Engineering a nanobody against Halobacillus acylphosphatase

The target is acylphosphatase from Halobacillus: MPRKHLVFHGRVQGVGFRATAQSLAKQHSLTGWVKNKEDGTVELEAEGDDQALQSFYEEIKDGPSPFIKIETIDEQHYEDEKGHRKFKVLY

The starting nanobody, numbered sequentially along its chain, is: EVQLVESGGGLVQPGRSLTLSCAASGFTISNNLMGWYRQAPGKQRELVAAILDGNTIYADSVKGRFTISRDNAKNSIYLQMNSLRPEDTALYYCAAAVLPLLKTYWGQGTQVTVSS

A model of the two together, with the target as the first chain:
């Protein structure tokens, strides 16, 4: 199962981004995690079907709400999985 | 049905203060993202302030002058606007993004005009 690792820059903390990312990931049957970093970014990892990962990425990249403003995304794509069982919000 | 109703706009002189109110109905504001946007003529709508779970965010142009707050008992949010400038002239919108998918609702707006 493919895996994506993403770091979101911009107005991404304090705006409901992690809860939204978790819900969108679950809608696409993806597993992984999302967390706030101390530098103000949001880090996310998702595993699942390649089409589901792409659909999730496009949906989240477009900004799920006017309160979220994504300026840049650092993206890495992997063919191997880590075996995540759920999509969790980490602290 | 979700409704957001703004009030408190008006014509004020530079340096003066106003308080905007937004009463929400059809959902509980607790644990949802609430905020204020504004739109000046010919400009895009911009975020002024937002509040979620005790965390607040302000646009740089209003930091130190504007304060967002909420009263869960009245299901309302407020925007205290101090030291108003002509550049703050805009239609001010209350906005809600309902978690977890952030479906967004808008009020009809209240006009704030800052002029001598």
């Amino acid at each position: 199962m493919p895996r994506k690792h993403l770091v979101f820059h911009g107005r991404v903390q304090g705006v409901g981004f992690r809860a939204t990312a978790q819900s969108l990931a679950k809608q696409h049957s993806l597993t992984g995690w999302v967390k706030n970093k101390e530098d103000g970014t949001v880090e996310l990892e998702a595993e699942g079907d390649d089409q589901a990962l792409q659909s999730f990425y496009e949906e989240i990249k477009d900004g799920p709400s006017p309160f979220i403003k994504i300026e840049t995304i650092d993206e890495q794509h992997y063919e191997d999985e880590k075996g995540h069982r759920k999509f969790k919000v980490l602290y | 049905e979700v409704q957001l109703v703004e009030s408190g706009g008006g014509l004020v002189q530079p340096g003066r203060s106003l308080t905007l109110s937004c009463a929400a109905s059809g959902f509980t504001i607790s644990n949802n993202l609430m905020g204020w946007y504004r739109q000046a003529p010919g400009k895009q709508r911009e975020l002024v302030a937002a509040i979620l779970d005790g965390n607040t965010i302000y646009a740089d142009s209003v930091k130190g002058r504007f304060t967002i707050s909420r009263d869960n008992a009245k299901n309302s949010i407020y925007l205290q606007m101090n030291s108003l400038r002509p550049e703050d002239t805009a239609l001010y919108y209350c906005a809600a993004a309902v978690l977890p998918l952030l479906k967004t609702y808008w009020g009809q707006g209240t006009q704030v005009t800052v002029s001598s």

All structures and outcomes here are computational predictions of the binding interface, not measurements.

The first mutant changes the nanobody's CDR3, with A to D at position 97 and L to I at position 99. It is predicted to perform on par with its parent, the starting design. D97 adds a hydrogen bond to target S65, and I99 trades target G16 for A19 and T20, but binder P100 loses its backbone hydrogen bonds to target T20. Gains and losses may cancel, and neither substitution is kept.

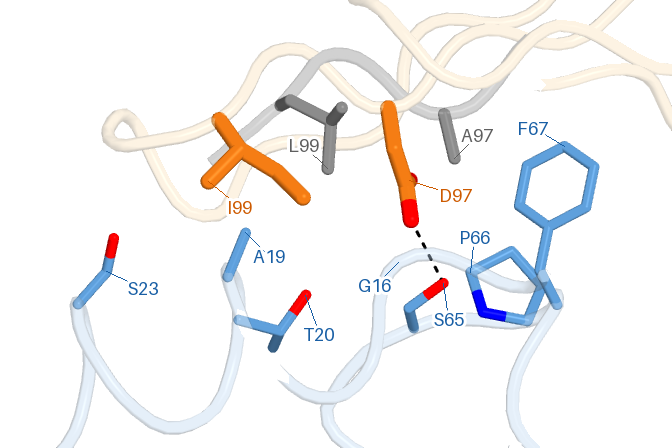
Substitutions A to D at position 97 and L to I at position 99 near target T20 and S65, with old side chains gray, new ones orange and target residues blue. Only one of the repeated predictions is pictured each time, with dashes for its possible hydrogen bonds; the description keeps to bonds found in a majority of the models.

With L to I at position 52 and L to M at position 101, predicted affinity falls. In the parent, L52 in CDR2 touches target V15, while L101 lies against the target helix at S23, L24 and Q27. The mutant cannot be placed reliably, so the cause is unclear.

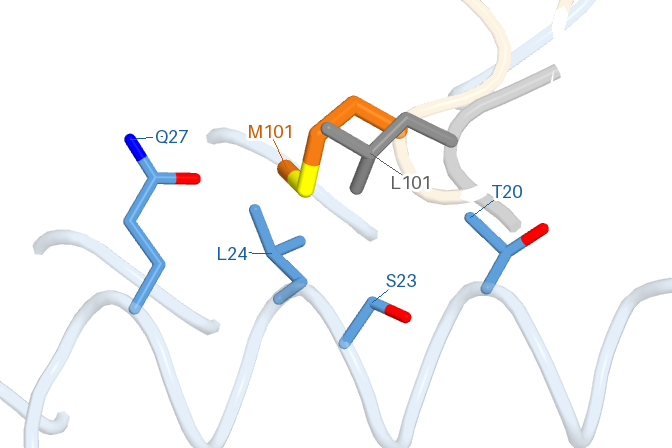
L to M at position 101, beside target S23, L24 and Q27.

Combining V to D at position 98 with T to G at position 104 gives a weaker predicted binder. The parent's V98 has no steady target contact, whereas its T104 rests on target P66. Added charge or flexibility might unsettle CDR3, though no dependable pose shows this.

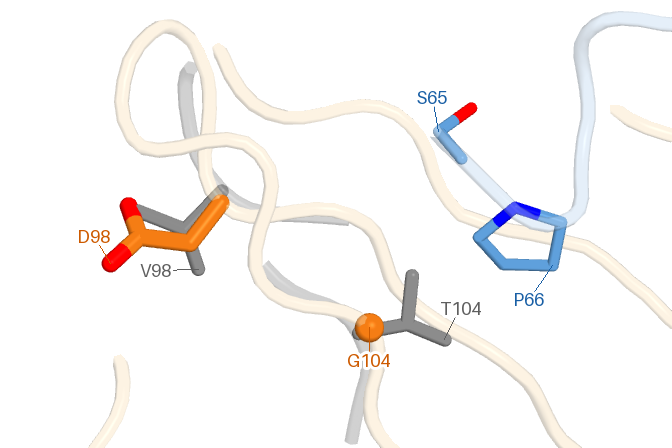
V to D at position 98 and T to G at position 104, with target S65 and P66.

Carrying L to N at position 52 and L to H at position 102, the nanobody is expected to bind more weakly. The parent's L52 meets target V15, and its L102 meets target T20, S65 and I68. Polar replacements may suit this packing less well, but their placement is uncertain.

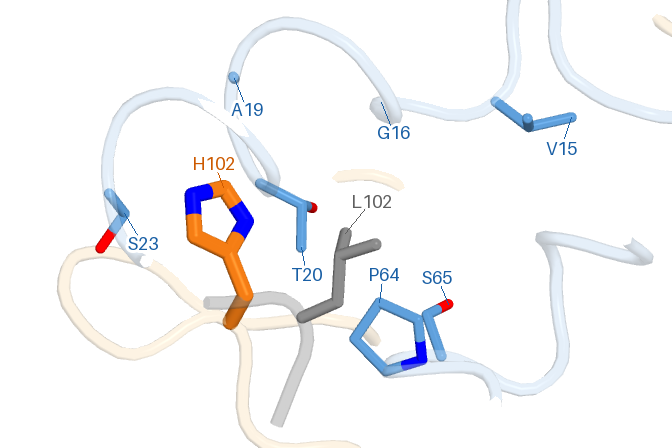
L to H at position 102, near target T20, S23 and S65.

The mutant with L to I at position 99 and L to A at position 102 is predicted to perform worse than the parent. Its contacts are unresolved. Since I99 is tolerated in the first mutant, suspicion falls on alanine, probably too short to span target T20, S65 and I68.

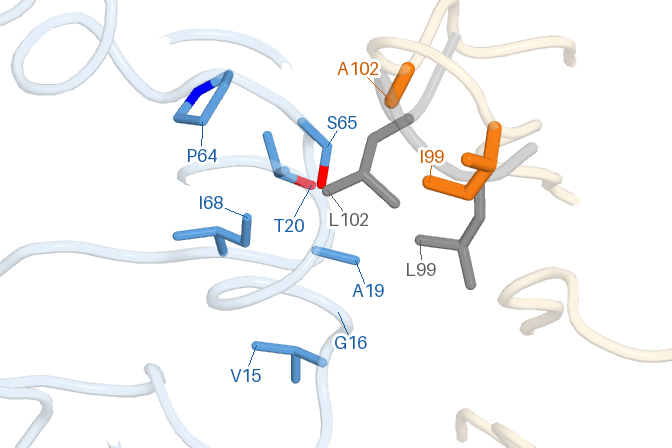
L to I at position 99 and L to A at position 102, with target G16, T20 and I68.

When L to T at position 52 accompanies L to S at position 101, computed affinity drops. Smaller, polar side chains could give up the leucines' packing on target V15 and the helix around L24, although the model settles on no clear arrangement.

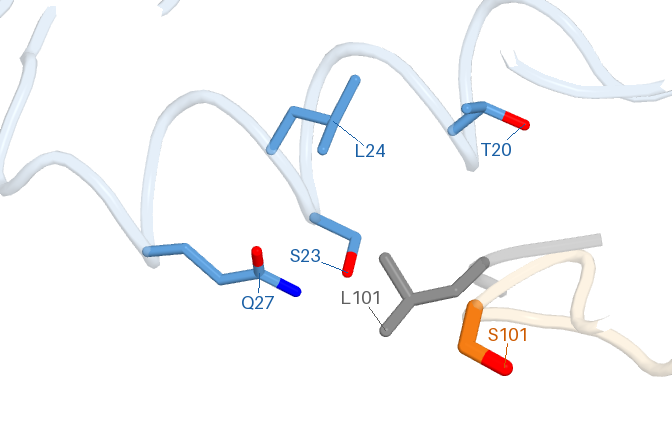
L to S at position 101, alongside target S23, L24 and Q27.

Pairing P to N at position 100 with L to F at position 102 yields a weaker binder in the model. The parent's P100 restrains CDR3 and hydrogen bonds through its backbone to target T20. Relaxing that restraint while enlarging a nearby side chain may spoil the fit, but the new contacts are unknown.

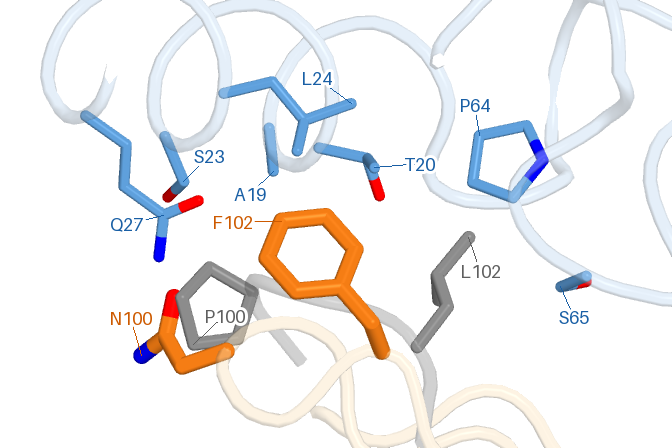
P to N at position 100 and L to F at position 102, overlaid on the parent's pose near target T20 and S23.

With A to I at position 96 and T to K at position 104, the nanobody is expected to bind far more weakly. The parent's A96 only grazes target F67, and its T104 contacts target P66. Bulk and charge may be unwelcome beside this nonpolar pair, though no reliable pose confirms it.

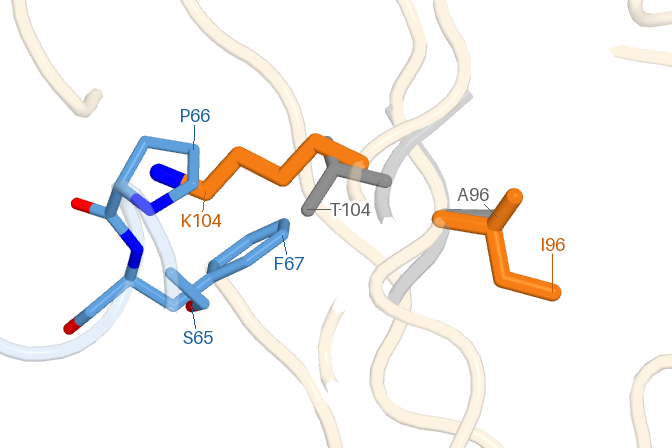
A to I at position 96 and T to K at position 104, laid onto the parent's pose by target P66 and F67.

A mutant bearing A to W at position 50 and P to L at position 100 performs far worse in the prediction. Its binding geometry is uncertain. Binder A50 already touches target F67, so tryptophan may crowd it, while losing proline could reshape CDR3. The starting design remains the parent.

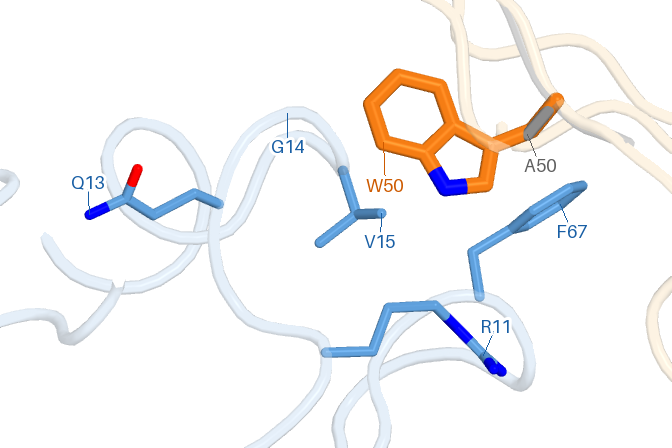
A to W at position 50, superimposed on the parent's pose near target R11, V15 and F67.

On introducing L to W at position 52 and A to F at position 97, predicted affinity rises. W52 extends from target V15 to G16 and A19. Where A97 meets only target F67, F97 also reaches T20, P64 and S65, bridging the target's helix and loop. This broader packing appears to outweigh the hydrogen bonds lost from binder P100 to target T20 and from binder Y37 to the backbone of target F67. Credit belongs to the pair, and this mutant becomes the parent.

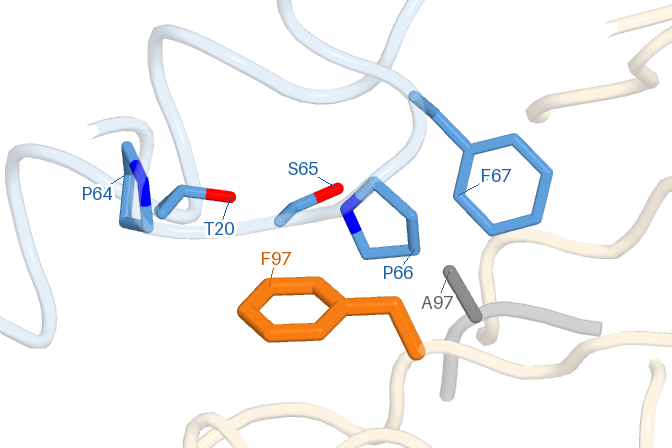
A to F at position 97, among target T20, P64, S65 and F67.

Combining I to A at position 57 with L to P at position 101 gives a far weaker predicted binder. Alanine may forfeit the packing of I57 on target R11 and V15. Binder L101 now only brushes target Q27, but proline could distort CDR3. Without a trustworthy pose, both explanations are tentative.

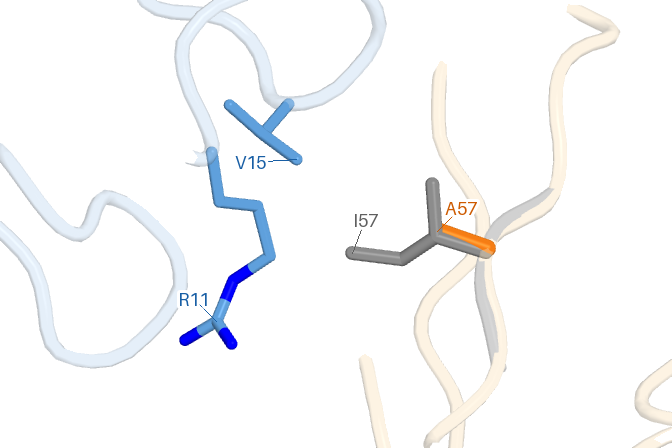
I to A at position 57, overlaid on the parent's pose beside target R11 and V15.

Carrying I to Y at position 57 and F to E at position 97, the nanobody is expected to bind less well. The new contacts cannot be assigned, but glutamate is plausibly a poor substitute for a ring lying between target T20 and F67, since burying charge is costly.

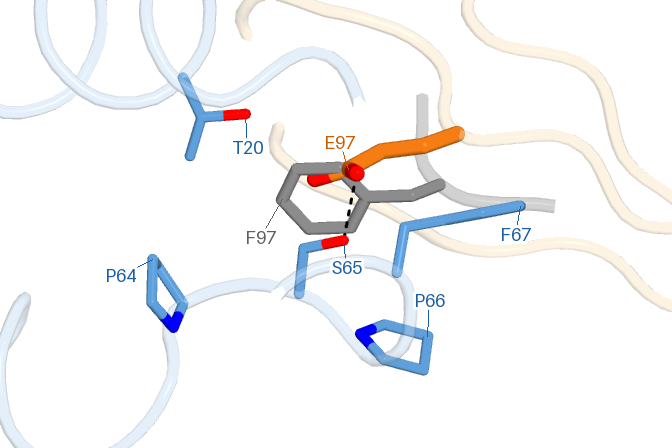
F to E at position 97, with target T20, P64, S65 and F67.

The mutant with G to S at position 35 and F to L at position 97 is predicted to perform far worse. It has no well-defined pose. Leucine may fill the space between target T20 and F67 less fully, and serine adds bulk where binder G35 skims target F67.

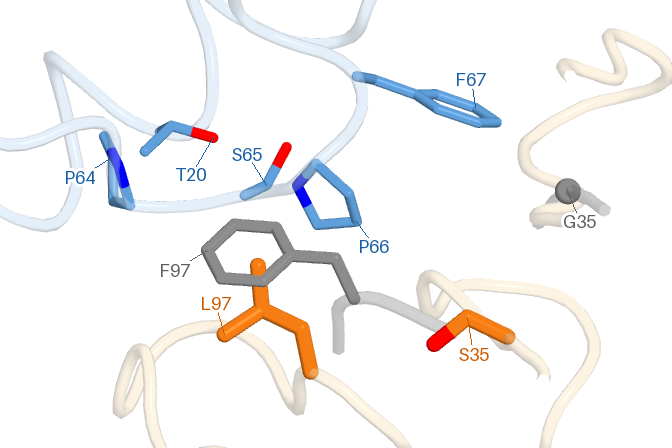
G to S at position 35 and F to L at position 97, near target T20 and F67.

With L to M at position 33 and I to W at position 57, computed affinity increases. M33 in CDR1 keeps leucine's partners, target V15 and F67, while W57 retains target R11 but loses V15. Binder F97 gains target P66, and binder Y37 leaves target F67. These shifts do not clearly explain the gain, though tryptophan's broad face can pack well against arginine. Both substitutions enter the parent.

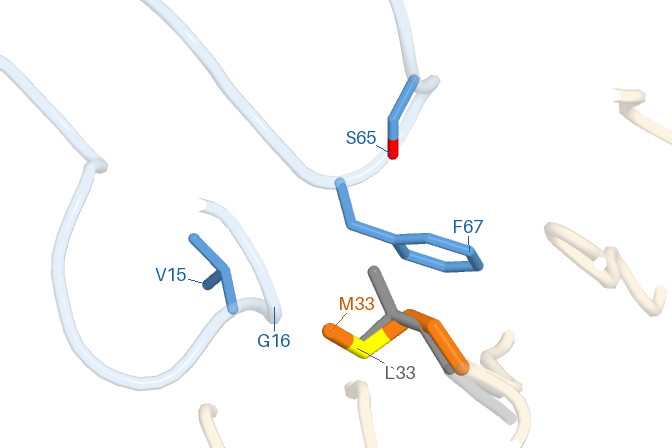
L to M at position 33, beside target V15 and F67.

Making M to V at position 33 and W to F at position 52 produces a stronger predicted binder. Both smaller residues keep their partners: target V15 and F67 for V33, and target G16 and A19 for F52. Binder W57 now reaches target V15, while binder F97 loses target P66. Trimming bulk may let neighboring side chains settle together around target V15. This mutant becomes the parent.

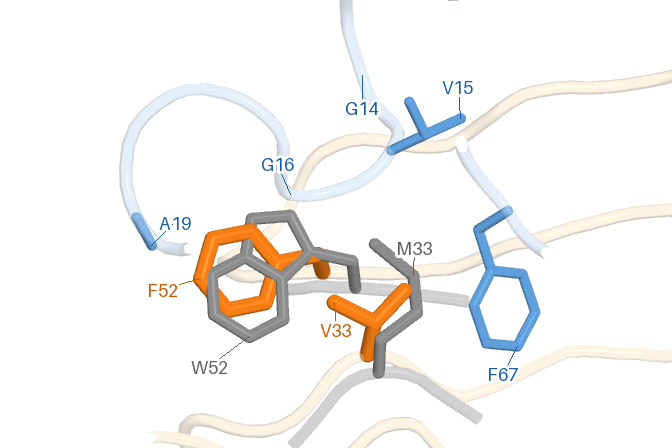
M to V at position 33 and W to F at position 52, with target V15, G16, A19 and F67.

Bearing P to A at position 100 and T to G at position 104, the nanobody is expected to bind about as well as the parent, which is retained. P100 now scarcely meets the target, so alanine has little to lose. G104 loosens contact with target P66, but binder F97 picks it up, perhaps compensating.

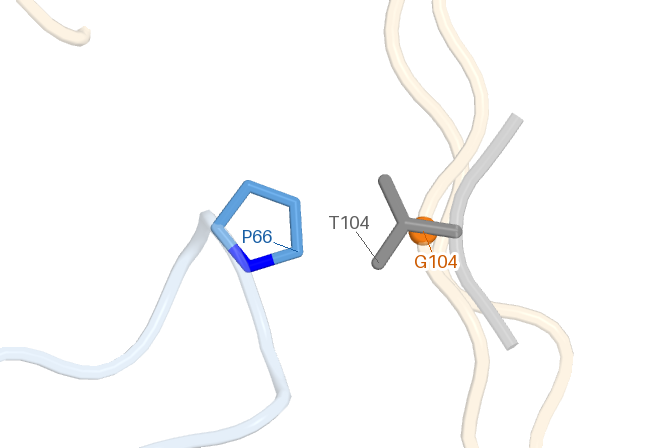
T to G at position 104, next to target P66.

The mutant with W to I at position 57 and F to A at position 97 performs worse in the prediction. I57 keeps target R11 but loses V15, and A97 keeps target F67 but loses T20, P64 and S65. Binder L102 also withdraws from target S23 and L24. The paired reversions suggest that the large rings supply useful reach.

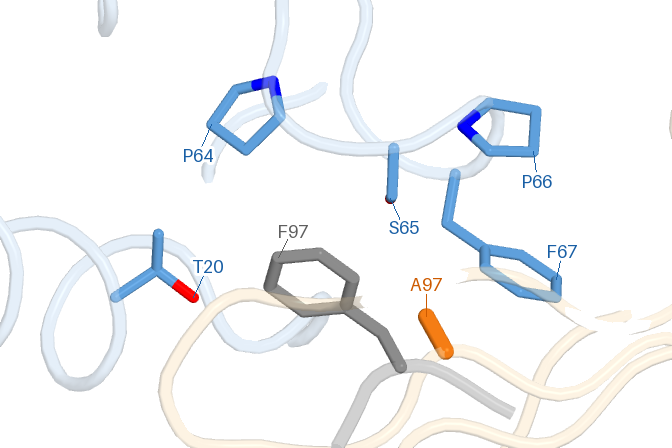
F to A at position 97, among target T20, P64, S65 and F67.

When W to T at position 57 joins L to Q at position 102, predicted affinity falls sharply. T57 only grazes target R11 and V15, where tryptophan packs. Q102 hydrogen bonds to target S23 and Q27 and still touches L24, but loses leucine's contact with T20. The new hydrogen bonds apparently cannot repay the lost packing.

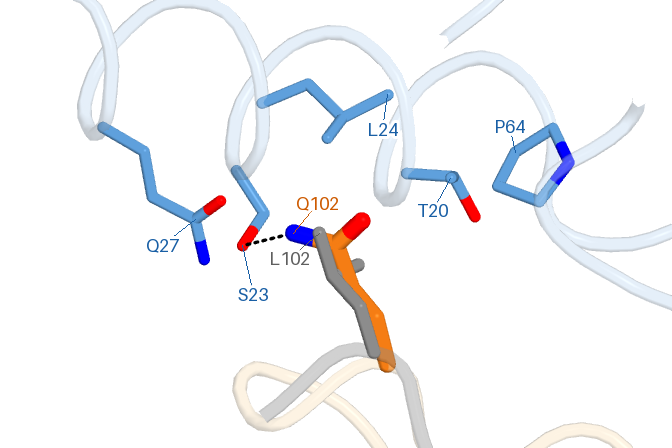
L to Q at position 102, alongside target T20, S23, L24 and Q27.

Carrying F to L at position 52 and T to F at position 104, the nanobody is expected to bind far more weakly. L52 hardly reaches target G16 and A19, which phenylalanine covers. F104 adds target F67 to its contact with P66, yet binder Y37, F97 and L102 lose target P66, P64 and T20, respectively. The added ring may displace its neighbors.

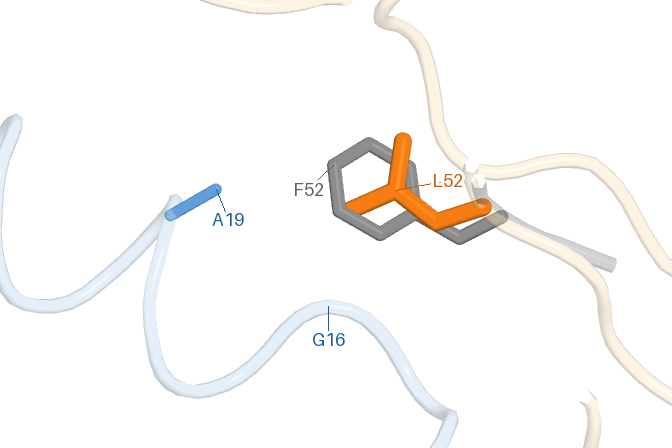
F to L at position 52, near target G16 and A19.

The best design carries L to V at position 33, L to F at position 52, I to W at position 57 and A to F at position 97. It has a confidently modelled interface and is predicted to bind far better than the starting nanobody.

Its sequence is: EVQLVESGGGLVQPGRSLTLSCAASGFTISNNVMGWYRQAPGKQRELVAAIFDGNTWYADSVKGRFTISRDNAKNSIYLQMNSLRPEDTALYYCAAFVLPLLKTYWGQGTQVTVSS

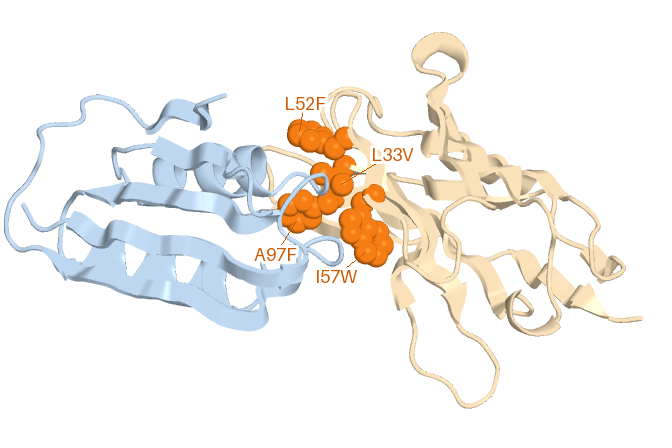
The final complex, with the target pale blue, the binder pale orange and side chains that differ from the start as orange spheres.

The predictions favor broad, largely nonpolar packing against this target, although paired substitutions leave individual contributions uncertain. Aromatic residues are preferred at three binder positions: F97 between target T20 and the P64 to F67 loop, F52 over target G16 and A19, and W57 against target R11 and V15. A compact V33 suits target V15 and F67, and aliphatic L102 suits the target helix at T20, S23 and L24. Binder Y37, L47, A50, A95, T104 and W106 surround target P66 and F67, with Y37 hydrogen bonding to the P66 backbone.

The predictions disfavor mutants that shrink the three aromatic residues to nonaromatic ones, replace binder L102, or add bulk at binder positions 35, 50, 96 or 104. Extra hydrogen bonds bring no predicted benefit when they come at the expense of packing.